Researcher: The target is an acyl-CoA thioesterase from Savagea: MSKATYIQNWEEWQKDFNFYVPIRVKFSDLDAFGHLNNVEVFRYLEHARIEYLKRVQILNFKHVEEIDKFSVVADMQCDFLHQIFYEEEIRVYVKVHYLGNTSLDIHYMGKNEKEQVVFTGRGVIVQIDKHTGKPYPWNDTQKTLIEELNRVNV

The starting design is an 88-residue minibinder: GRLKFRLRLRNLLGAKNEAEARAAFDELAAEVRAAIRRHGLTDRIDLKIRLEKDDGEYWLVVSIRMANDDPLYQRILEALGEVHFARQ

How does it sit?

Modeller: Its first strand and the preceding loop pair, backbone to backbone, with target residues A74 to F80. Its second helix rests on target V39 and F42, and its tail reaches target F33 and H35. All structures and binding changes here are computed predictions, not observations.

Researcher: Binder loop residue R2 salt-bridges target D75, helix residue E78 grazes target R43, and tail residue F85 contacts target N38. Does R2E+E78D+F85M enhance binding?

Modeller: No, predicted binding is about the same. The D75 bridge goes, binder D78 bridges R43, and M85 keeps its contact. The two charge changes may cancel.

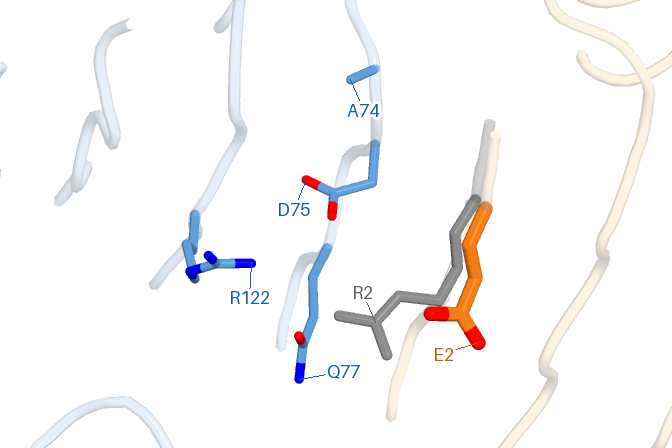
R2E near target A74, D75, Q77 and R122, with the old side chain gray, the new orange and target residues blue. Dashes in these pictures mark polar contacts in a single prediction; the text counts only contacts that most of the models share.

Researcher: On the binder's strand, F5 touches target F42, C78 and F80, and R6 bridges target D79. If the running best acquired R2E+F5L+R6N, which way would binding move?

Modeller: Probably nowhere. The strand slides two residues, putting L5 against target F42 and M76, and N6 against target Q77. New backbone pairing may offset the lost bridges.

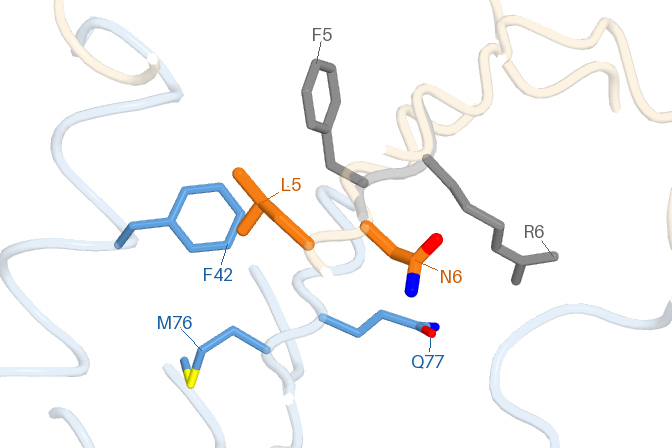
R6N and F5L near target F42, M76 and Q77, with the old binder overlaid on the new pose.

Researcher: In the binder's helix, Q74 grazes target E46, and L77 covers target V39 and F42. Might Q74K+L77I bind more poorly?

Modeller: Yes, poorer binding is expected. K74 bridges E46, but I77 misses V39 here and binder N11 loses a hydrogen bond to target H82. Those losses may outweigh the bridge.

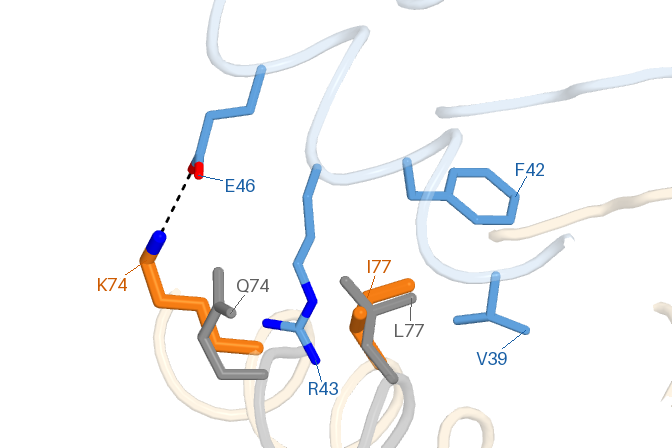
L77I and Q74K near target V39, F42, R43 and E46.

Researcher: Does R6K+L77W, changing the binder's partners for target D79 and V39, strengthen or weaken the complex?

Modeller: It is predicted to weaken it greatly. The strand slides, K6 meets target Q77 instead, and W77 lies against target F42 and R43. Tryptophan may be too bulky for leucine's place.

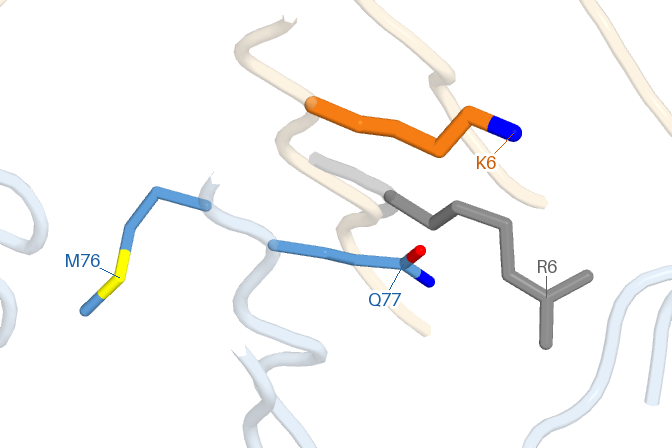
R6K near target M76 and Q77, with the old binder overlaid on the new pose.

Researcher: Binder R2 bridges target D75, while helix residue L80 only brushes target V39. What's R2W+L80R likely to do to binding?

Modeller: Likely diminish it sharply. No reliable pose emerges, so contacts cannot explain why.

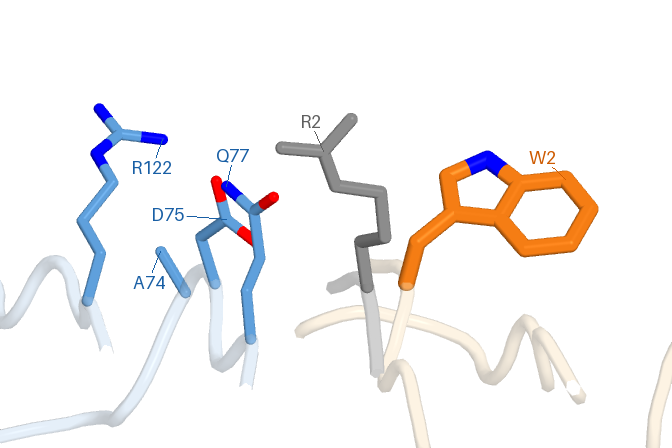
R2W, placed on the earlier pose, near target A74, D75, Q77 and R122.

Researcher: Binder tail residue A86 touches target H35. Does changing it alongside those strand and helix positions, as R6K+L77I+A86D, enhance binding?

Modeller: No, predicted binding falls steeply. D86 hydrogen-bonds to target H35 and Q83, and I77 keeps both of leucine's contacts. However, K6 lacks the D79 bridge and binder L12 loses contacts with target L81 and Q83, which may loosen the strand.

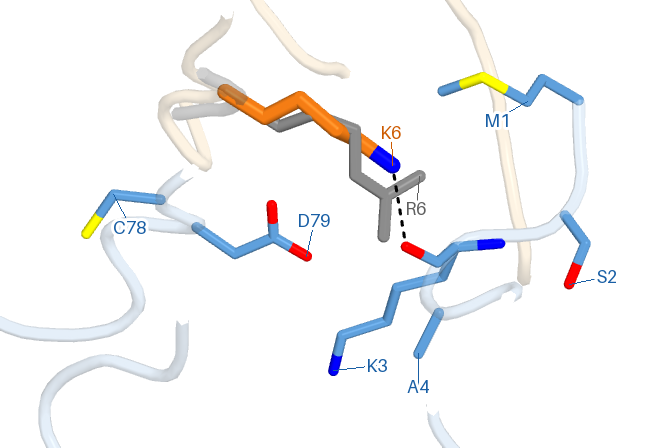
R6K near target C78, D79 and residues M1 to A4.

Researcher: Binder strand residue K4 pairs with target M76 and C78. If the running best acquired K4M+A86N, where would binding move?

Modeller: Upward, most likely, and this becomes the running best. The strand slides two residues, pairing M4 with target A74 and M76. N86 hydrogen-bonds to target N38 and, through its backbone, H35. An amide plausibly suits that polar patch, though neither mutation is isolated.

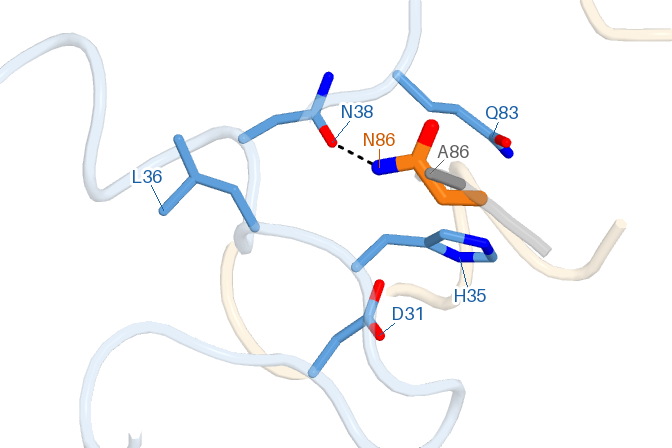
A86N near target D31, H35, L36, N38 and Q83.

Researcher: With binder M4 so paired, F5 touches target F42 and F85 touches target N38. Might M4R+F5W+F85T bind more poorly?

Modeller: Yes, much poorer binding is expected. W5 reaches target V39, F42 and F80, and T85 hydrogen-bonds to N38. But the strand slips back, pulling binder L3 off target V73, A74 and D75, which may cost more.

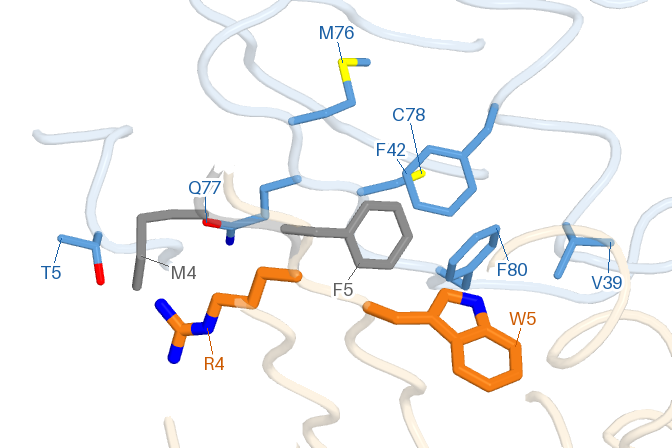
M4R and F5W near target V39, F42, Q77 and F80, with the old binder overlaid on the new pose.

Researcher: Binder R2 now only brushes target V73 and A74, while strand residue R10 pairs with target F80 and touches M1 and L81. Does R2L+R10N strengthen or weaken the complex?

Modeller: It weakens it greatly, by prediction. L2 pairs with target A74 and M76, and N10 has no stable partner. The strand's retreat may again be responsible.

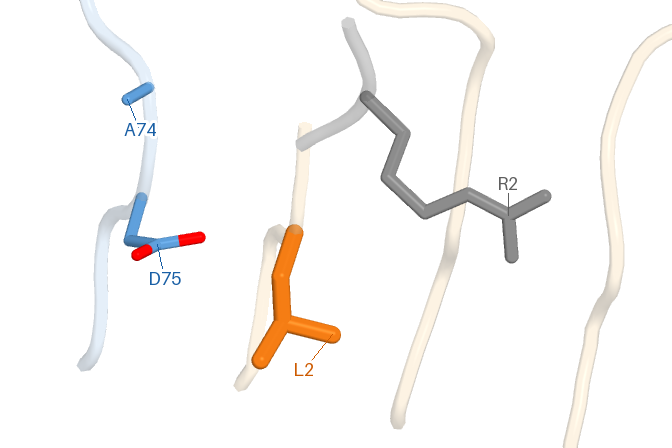
R2L near target A74 and D75, with the old binder overlaid on the new pose.

Researcher: In the binder's loops, L3 covers target V73 to D75, and N68 touches target V72 and hydrogen-bonds to V73's backbone. What's L3A+N68S likely to do?

Modeller: Likely diminish binding. A3 retains only target A74, and S68 makes no lasting contact. Both side chains seem too short.

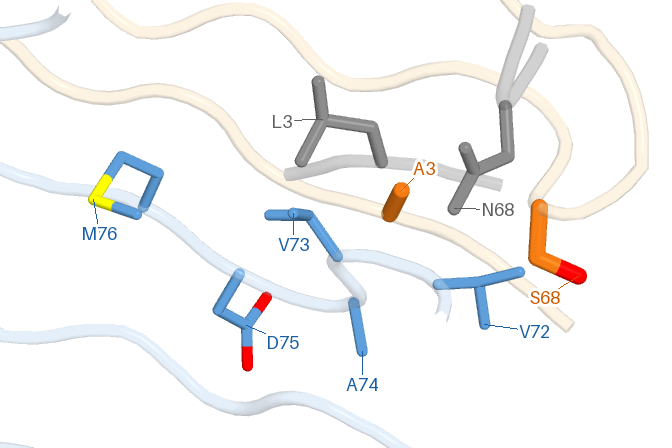
L3A and N68S near target V72 to M76.

Researcher: Binder strand residue L9 rests on target F80, and helix residue G81's backbone hydrogen-bonds to target N37. Does L9R+G81A enhance binding?

Modeller: No, modelled binding drops sharply. A81 keeps that bond, but R9 leaves F80. A charged side chain probably suits this hydrophobic spot poorly, although alanine could contribute.

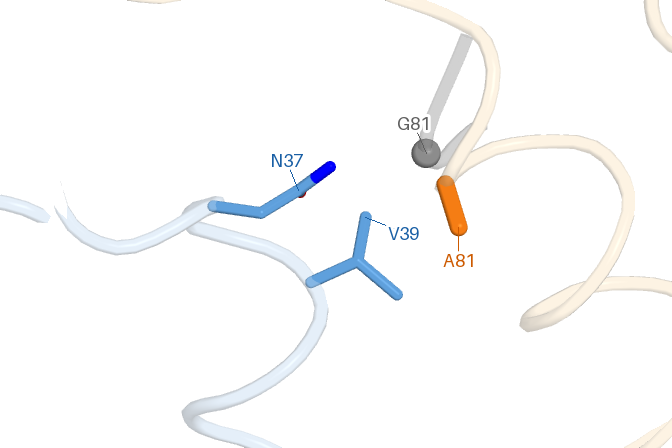
G81A near target N37 and V39.

Researcher: Binder strand residue R8 bridges target D79. In the helix, D70 has no stable partner and Q74 hydrogen-bonds to target R43. If the running best acquired R8I+D70R+Q74E, which way would binding go?

Modeller: Upward, most likely, and all three carry forward. The strand slides two more residues, setting I8 against target Q77 while binder R10 takes over D79. R70 bridges target E46, despite lying near positive R43, and E74 bridges R43. Complementary charges plausibly help, as may isoleucine's preference for strands.

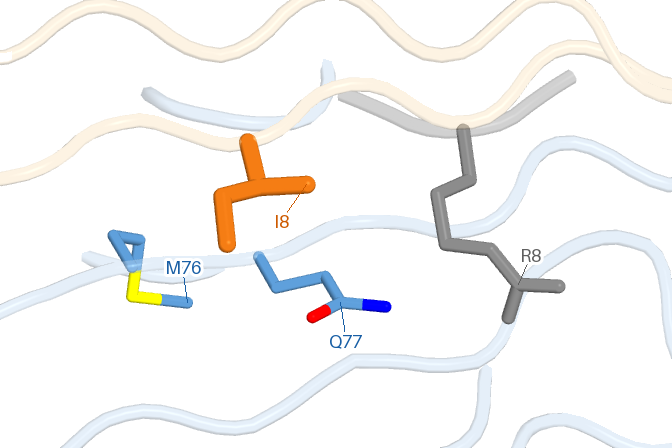
R8I near target M76 and Q77, with the old binder overlaid on the new pose.

Researcher: Binder E57, in the third strand, touches target S2. Might R10K+E57R+E74P, which also changes two bridging residues, bind more poorly?

Modeller: Yes, far poorer binding is expected. K10 keeps its backbone pairing and R57 grazes target M1, but the bridges to target D79, R43 and E46 all vanish. Proline may also distort the helix.

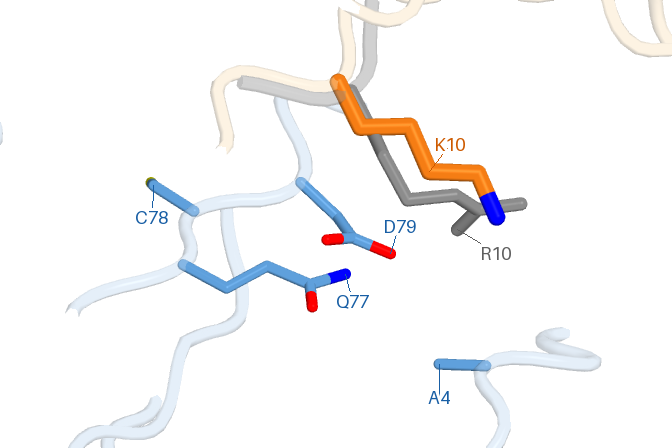
R10K near target A4, Q77, C78 and D79.

Researcher: On the binder's strand, L7 touches target F42 and L12 pairs with target F80, while helical R70 bridges target E46. Does L7K+L12M+R70W strengthen or weaken the complex?

Modeller: It should weaken it severely. The pose is too uncertain to read contacts from, though placing lysine against F42 and removing a bridge are plausible costs.

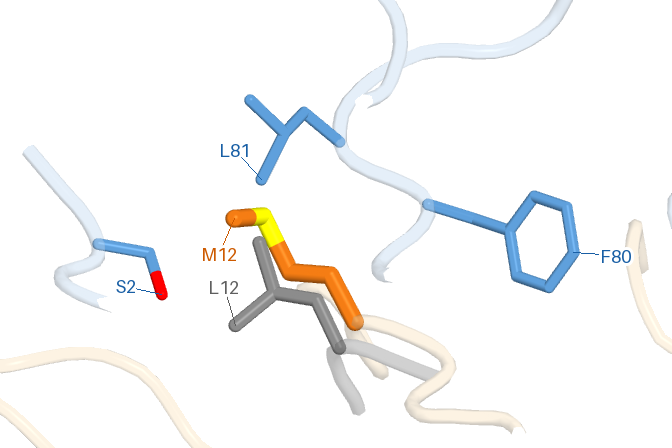
L12M near target S2, F80 and L81.

Researcher: Binder I8, R10 and L80 meet target Q77, D79 and, faintly, V39. What's I8L+R10L+L80V likely to do?

Modeller: Likely diminish binding. V80 settles against V39, but the strand slips back, with L10 on target L81 and L8 facing D79. Leucine cannot pair with that charge, which may explain the decline.

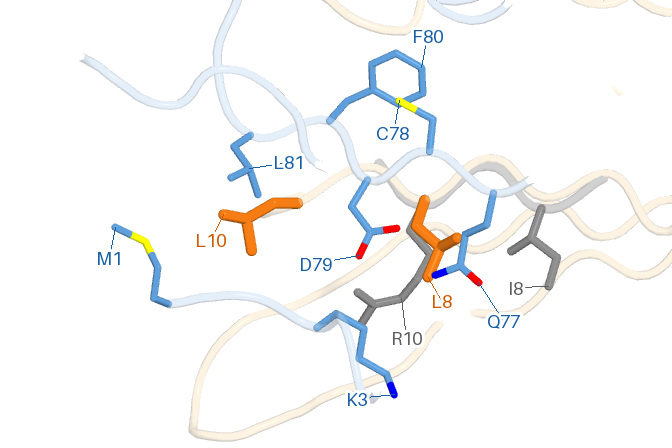
I8L and R10L near target Q77 to L81, with the old binder overlaid on the new pose.

Researcher: Binder L3 now touches target V72. Does L3R+R10Y+L80V, again changing the partners of target D79 and V39, enhance binding?

Modeller: No, predicted binding is much reduced. R3 adds target I128 and G133, Y10 lies against target S2, Q77 and D79, and V80 meets V39. Losing the D79 bridge, plus binder N86's hold on target H35, may outweigh these gains.

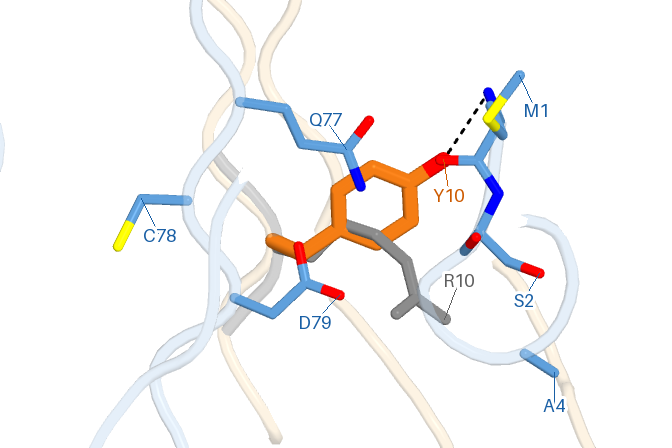
R10Y near target M1, S2, Q77 and D79.

Researcher: Which design is best overall?

Modeller: The one carrying K4M+R8I+D70R+Q74E+A86N, predicted to bind far better than the start, with a confidently modelled interface: GRLMFRLILRNLLGAKNEAEARAAFDELAAEVRAAIRRHGLTDRIDLKIRLEKDDGEYWLVVSIRMANDRPLYERILEALGEVHFNRQ

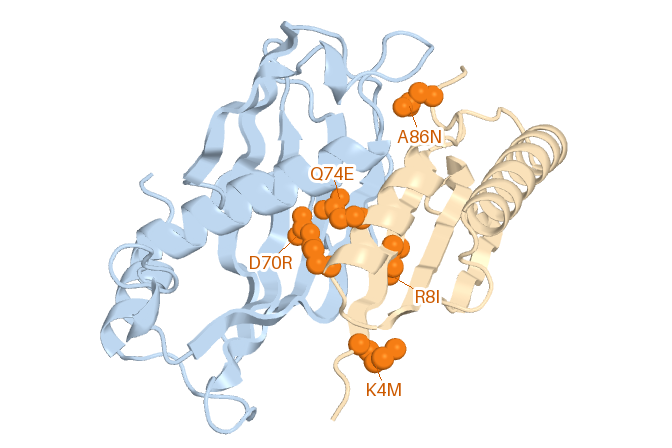
The final complex, with the target pale blue, the binder pale orange and mutated side chains as orange spheres.

Researcher: What does this target want from a binder?

Modeller: The predictions favor a strand paired along target A74 to F80, with hydrophobic binder F5, L7 and L9 covering target M76, F42 and F80, and arginine at binder position 10 facing target D79. In the helix, they favor L77 on target V39 and F42, with R70 and E74 opposite target E46 and R43. In the loops, asparagines at binder positions 68 and 86 suit target V73's backbone and the polar patch around target H35 and N38.

They disfavor variants that put charge at binder positions 7 or 9, replace L77, shorten L3 and N68, or add a helix proline, and the strand should not slip back toward its starting alignment. Since the mutations come in groups, each individual preference remains an inference.